The surface this binder covers is a largely hydrophobic helix face, edged with acidic side chains and flanked by strands and loops. It belongs to an archaeal TusB, a sulfurtransferase complex subunit. Nothing here was measured: every structure and outcome is a computed prediction.

Target: MGSKNGNIDIGLVITKSPFESPLLEASLKMLEDAIAQGHSGDIFLISDGVFLVKSGQKSRIANIFSKLLESCDIVIASKDHLMAAGISPEEMLENIEISESPYDDLVDQVMEKWEKVVSI

Starting minibinder: MSEVEEIARQIIHKIIKKAAEDIDEEVLEDIVDAILEENASPIKSEEDAIDFLISLARILYKEKKN

A model of the two together, with the target as the first chain:
């Protein structure tokens, strides 16, 4: 009868590009596993993490991310960082919400929604 | 003041207002200054600011919850 919690909200904040983040694949798999166990997962893409939204990528990471887009509650990408990265809407995967105020939105999620936060 | 430091100040401002309702503005600015001054690592990049945001928000979330 130890401490038992129900499902939790998990936020994964991705700040580094897929080519610079050695922990990205492991973190995406962790989130995938948590969702399979019945937890809720969100992904927040900010800074260079926004490069993950590009369609047509042929990698193990891209495959895992595409599956997560279907199982996460919400996947958010920063508008200003997308523009700075030169990513056009035609280049983006579908079902990604755009944040016009990513720092405000991130504070709100970390302080109000997510019980566990992983930043990479 | 740098652009990244200005972002960090706005982040701290929002976090404190969210954690402590009806805080006096003069006290709020003193807290913002103290937090920035006590931060051992300079905030030089957006990644630094984001890491700082998450760390501070988690500390204050735990204090409010308890």
């Amino acid at each position: 009868m130890g401490s038992k919690n129900g499902n939790i909200d998990i936020g994964l904040v991705i700040t580094k590009s897929p080519f610079e983040s050695p922990l990205l694949e492991a973190s995406l798999k962790m989130l995938e596993d948590a969702i399979a166990q019945g937890h809720s997962g969100d992904i927040f893409l900010i800074s260079d993490g926004v490069f993950l939204v590009k369609s047509g990528q042929k990698s193990r990471i891209a495959n895992i991310f595409s599956k997560l887009l279907e199982s996460c509650d919400i996947v958010i990408a920063s508008k200003d960082h997308l523009m700075a990265a030169g990513i056009s809407p035609e280049e983006m995967l579908e079902n990604i919400e755009i944040s016009e105020s990513p720092y405000d939105d991130l504070v709100d999620q970390v302080m109000e929604k997510w019980e566990k936060v992983v930043s990479i | 003041m740098s652009e990244v430091e200005e972002i960090a100040r706005q982040i701290i401002h929002k976090i404190i207002k969210k954690a402590a309702e009806d805080i006096d503005e003069e006290v709020l600015e003193d807290i913002v200054d103290a937090i920035l001054e006590e931060n051992a690592s300079p905030i030089k990049s957006e990644e630094d600011a984001i890491d700082f945001l998450i760390s501070l928000a988690r500390i204050l979330y735990k204090e409010k919850k308890n």

The binder has 66 residues and docks through helices 1 and 3. Residues numbered above 66 are always the target's, and lower ones are the binder's unless I say otherwise. Each design is built on and compared with the current lead, initially the starting sequence.

K18F with D51E is predicted to be a strongly affinity-reducing change. K18, on helix 1, lies against V107 and M111 and forms salt bridges with D108 and E112, which phenylalanine cannot do. D51, on helix 3, only grazes S119. The lost charge is the likelier culprit, but the swaps come together and the variant has no reliable pose.

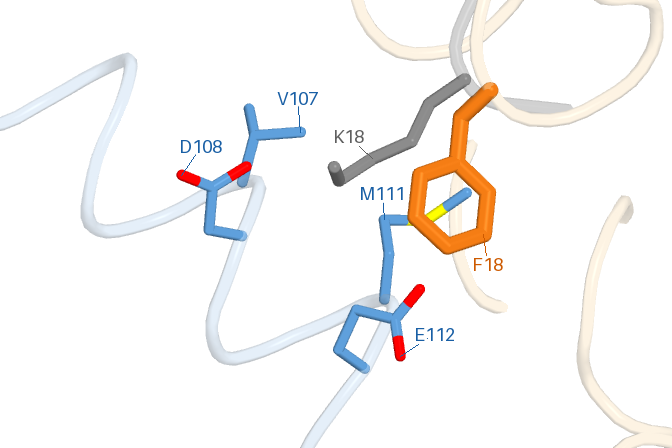
K18F beside target V107, D108, M111 and E112, with the old side chain gray, the new one orange and target residues blue. Dashes in these pictures mark polar contacts in a single prediction; the description keeps to bonds found in a majority of the models.

With I15F and Y61L in place, the modelled binder falls far short of the current lead. I15 on helix 1 sits against V107 and M111, and Y61 on helix 3 also meets M111. A ring at 15 may crowd this patch, though the docking is too uncertain to tell.

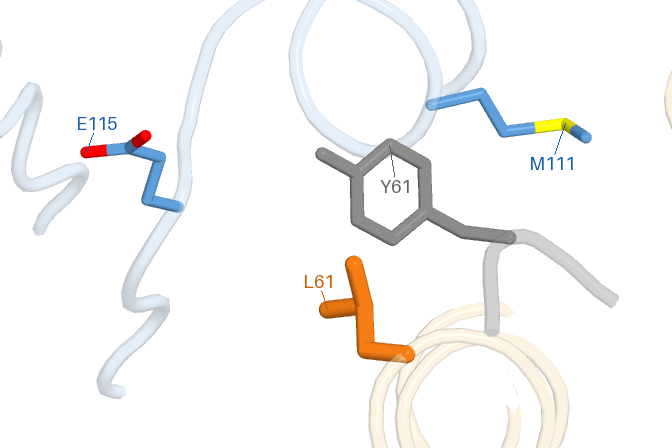
Y61L near target M111 and E115, with the variant laid onto the earlier design's pose.

According to the model, I11V plus I15A decreases binding. Both trim helix 1 side chains, which cover Y103 (I11) and V107 and M111 (I15). Less buried hydrophobic surface is a reasonable guess, again without a trustworthy pose.

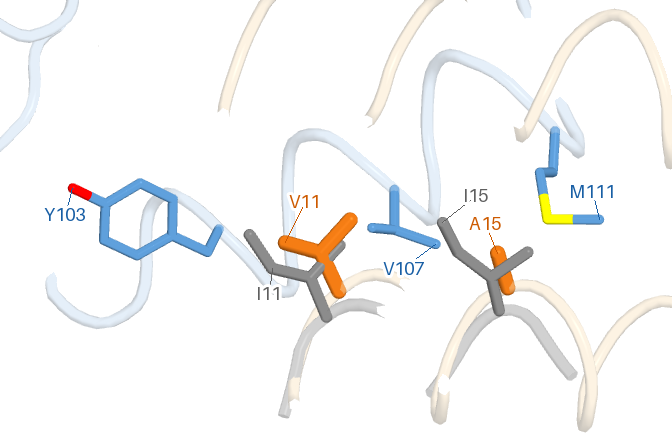
I11V and I15A with target Y103, V107 and M111.

For R58L, predicted affinity goes down. The helix 3 arginine rests on V110 and V117 and hydrogen-bonds to the backbone of W114 and E115. Leucine keeps only V110, so it probably gives up too much with little in return.

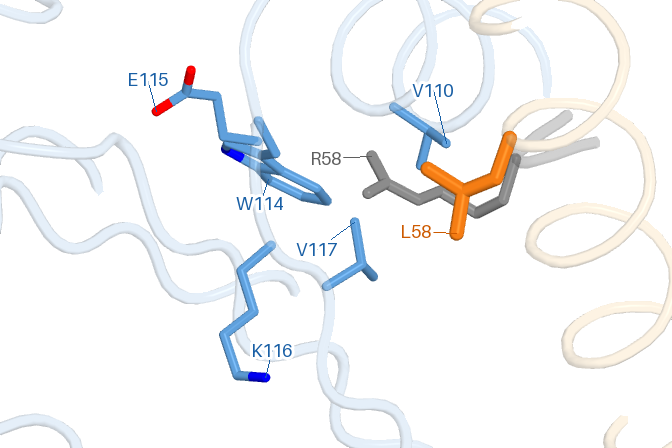
R58L with target V110, W114, E115 and V117.

I7L with K14R strengthens predicted binding, and this becomes the current lead. Position 7 on helix 1 touches Y103 either way. R14 keeps the lysine's packing and its salt bridge to D108, then adds a salt bridge and a backbone hydrogen bond to D104. Arginine's broad charged group plausibly suits this pair of acids, although neither swap is tested alone.

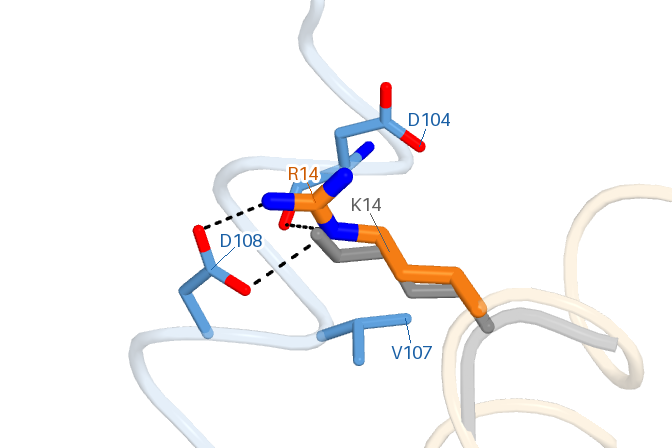
K14R with target D104, V107 and D108.

R58M with Y61A is computed to be affinity-enhancing, and both carry forward. M58 keeps V110 but loses the backbone hydrogen bonds, while A61 still reaches M111. The contacts don't explain the gain. Leucine lost those same bonds and fared worse, so methionine's flexibility or the smaller residue at 61 may make the difference.

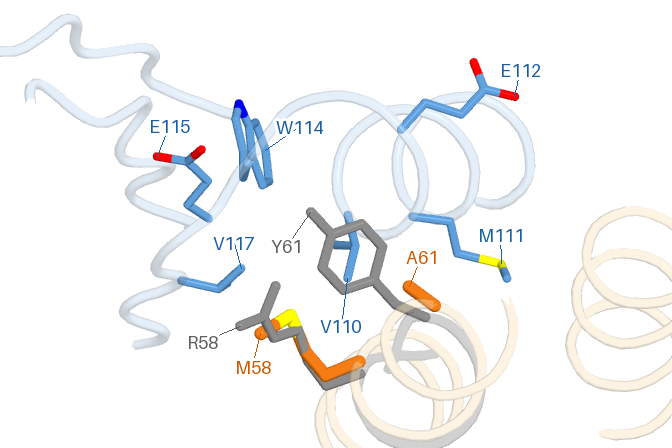
R58M and Y61A with target V110, M111, W114 and E115.

With R14M and I50V, the binder is predicted to roughly match the current lead, which stays. M14 forfeits both salt bridges and leans on Y103 and D104. On helix 3, V50 keeps target T15 but loses target I46 and Y103. New contacts elsewhere, a D51 hydrogen bond to S119 and M58 against V117, may compensate.

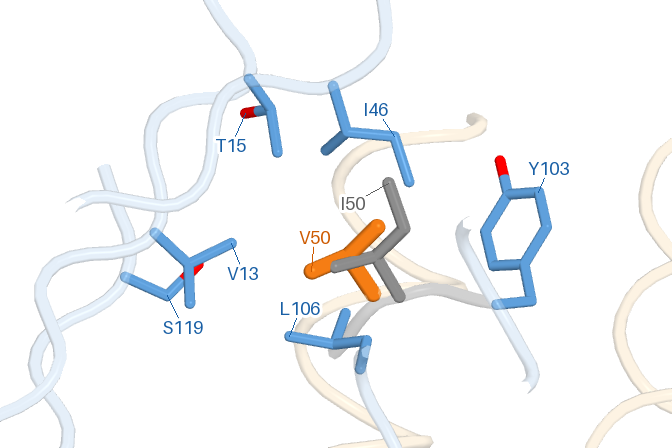
I50V with target T15, I46 and Y103 among its neighbours.

In the model, I15V plus E46A decreases binding. V15 holds V107 but no longer reaches M111. E46, on helix 3, hydrogen-bonds to target S47, H81 and Y103, whereas alanine makes no lasting contact. R14 also loses its bridge to D108, and any of these losses could contribute.

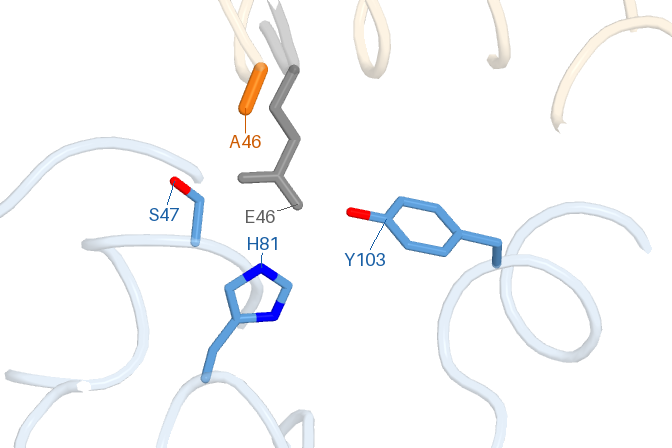
E46A with target S47, H81 and Y103.

For A57G, predicted affinity goes up, and the swap joins the current lead. The alanine on helix 3 presses against V110 and M111, which glycine hardly brushes, while M58 gains V117. Glycine usually costs helix stability, but removing the methyl may let its neighbour settle closer to the target.

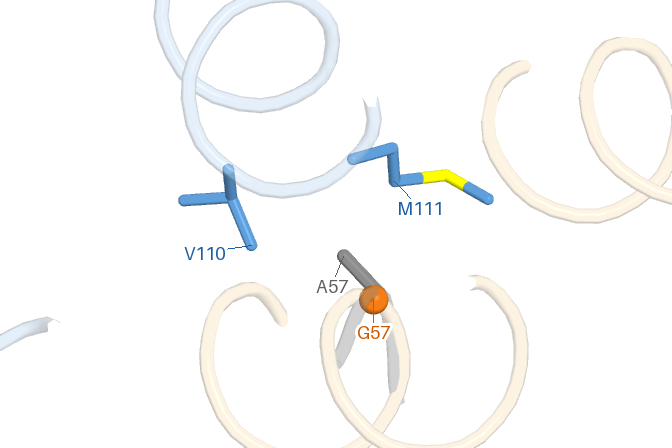
A57G with target V110 and M111.

I15A with A40L greatly weakens predicted binding. A15 scarcely reaches V107 and M111, and I11 comes off Y103. Position 40 is in a loop and has no steady target contact with either residue, so I suspect the lost helix 1 packing.

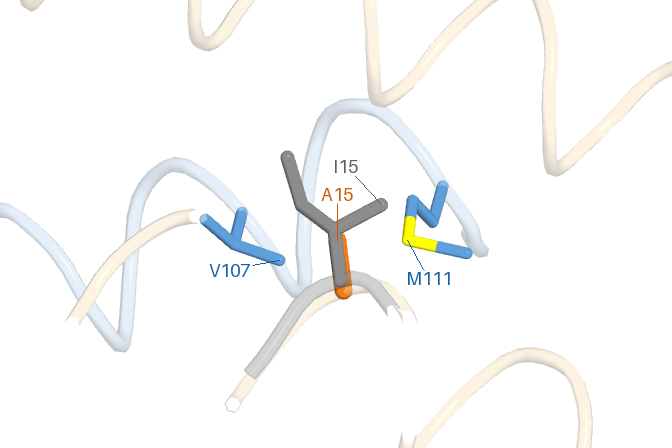
I15A with target V107 and M111.

E47Y with A61I is modelled as an affinity-reducing change. E47 on helix 3 only skims target T15 and K16, whereas tyrosine lies against both and hydrogen-bonds to target D48. I61 touches M111 just as alanine does. These contacts don't account for the drop, a reminder that adding contacts need not improve a design.

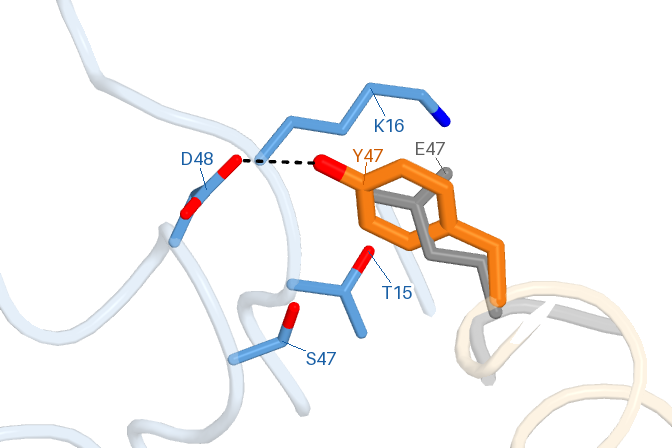
E47Y with target T15, K16, S47 and D48.

With L53F and M58R in place, the binder is expected to underperform the current lead by a wide margin. L53 on helix 3 nestles against L106 and V107, but phenylalanine loses both and merely grazes Y103. R58 regains its backbone hydrogen bonds without rescuing the design. The ring may fit poorly, though the arginine could share the blame.

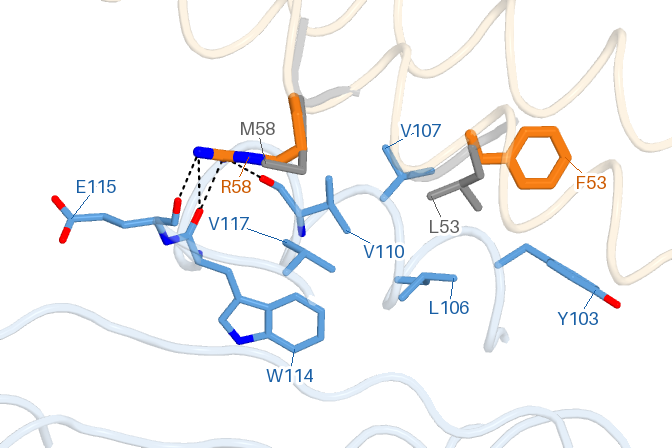
L53F and M58R with target Y103, L106, V107, V110, W114, E115 and V117.

According to the model, A8L plus R9V increases binding, giving a new current lead. Neither helix 1 position makes steady contact with the target, before or after. An effect on the binder's own packing is possible, but the interface offers no explanation.

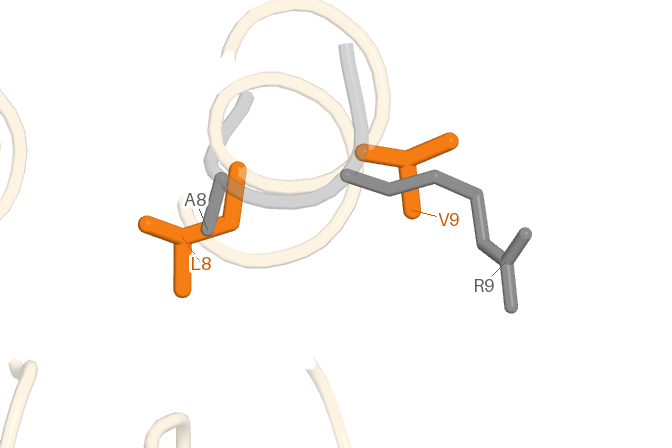
A8L and R9V, with no target residue close enough to draw.

For I11V plus I15A, now on this lead, predicted affinity drops sharply. V11 still meets Y103 and adds D104, but A15 is almost out of reach of V107 and M111. Q10 loses its hydrogen bond to D104, and R14 its packing on D104 and V107. Helix 3 picks up contacts, apparently too little to offset a loosened helix 1.

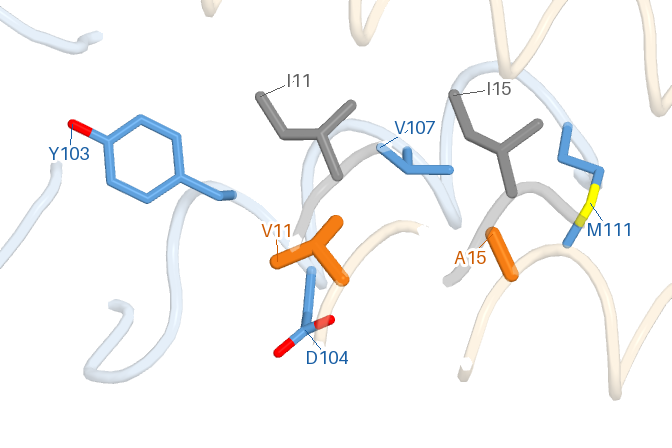
I11V and I15A with target Y103, D104, V107 and M111.

E6R with I50V leaves predicted binding about unchanged, and neither is kept. Position 6 on helix 1 stays clear of the target. V50 again loses target I46 and Y103 while D51 gains its bond to S119, suggesting that this region can adjust to a slightly smaller side chain.

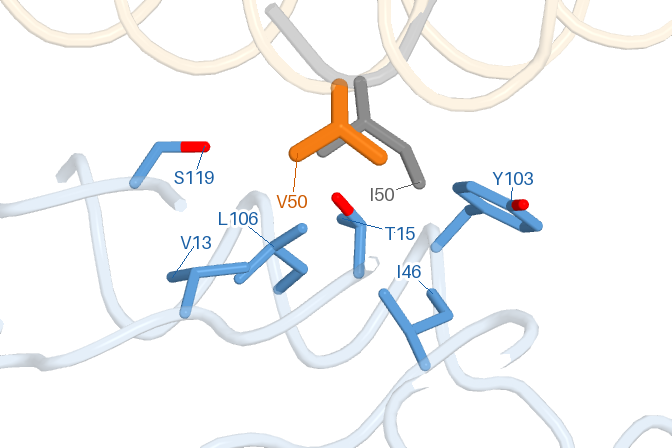
I50V with target T15, I46, Y103 and S119 among its neighbours.

I15A with D24P is computed to be strongly affinity-reducing. A15 loses M111 and only brushes D104 and V107, and Q10 and R14 again shed contacts. Position 24 is in a loop with no steady target contact. Proline could affect the fold, but the pattern points to the missing isoleucine.

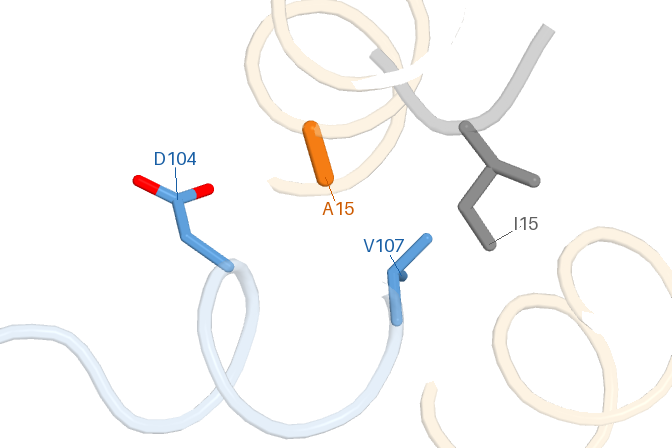
I15A near target D104 and V107, with the old binder laid onto the new pose.

With I11V and A49V, the modelled binder about matches the current lead, which stands. V11 retains Y103, and position 49 on helix 3 makes no lasting target contact either way. Valine seems tolerable at 11, which further implicates I15A in the earlier pairings.

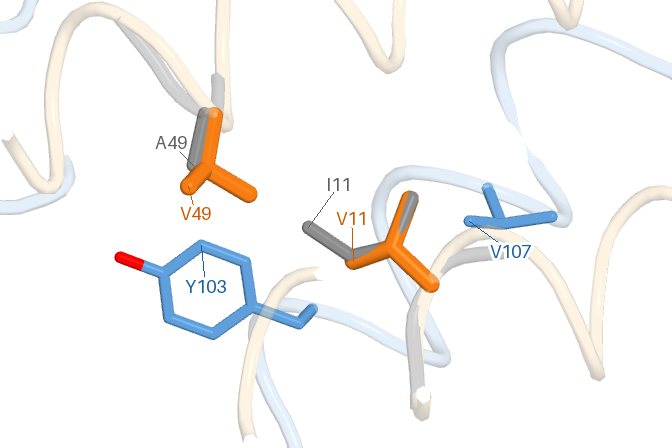
I11V and A49V with target Y103 and V107.

The best design overall carries I7L, A8L, R9V, K14R, A57G, R58M and Y61A. It is predicted to bind far better than the start, with a confidently modelled interface.

Final sequence: MSEVEELLVQIIHRIIKKAAEDIDEEVLEDIVDAILEENASPIKSEEDAIDFLISLGMILAKEKKN

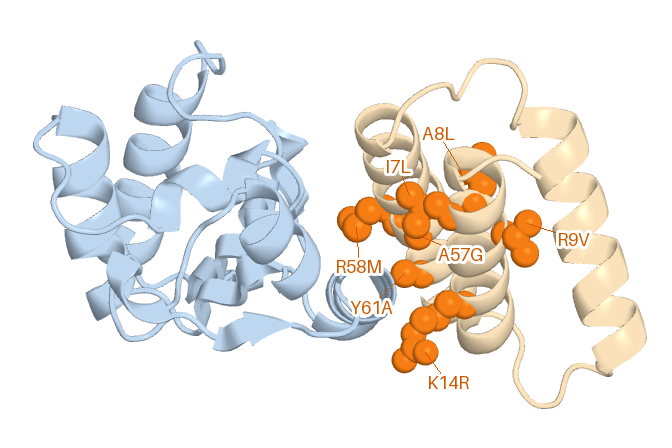
The final complex, with the target pale blue, the binder pale orange and side chains that differ from the start as orange spheres.

So what does this target want? The predictions favor aliphatic side chains along its hydrophobic stripe: L7 and I11 on Y103, I15 on V107 and M111, and L53 on L106 and V107. I50 and I54 extend that cover to target T15, I46, V13 and V117. The case for a full-sized isoleucine is strongest at 15, while valine appears acceptable at 11 and 50.

Around the stripe, they favor positive charges at 14 and 18 facing D104, D108 and E112, although methionine at 14 is tolerated in one pairing. Glutamate at 46 supplies hydrogen bonds to target S47, H81 and Y103. Near V110 and M111, the preferred combination is small residues at 57 and 61 with methionine at 58.

The predictions argue against shrinking position 15 or putting leucine at 58. Designs with phenylalanine at 15, 18 or 53, alanine at 46, or tyrosine at 47 alongside isoleucine at 61 also fare worse, though that evidence all comes from paired swaps.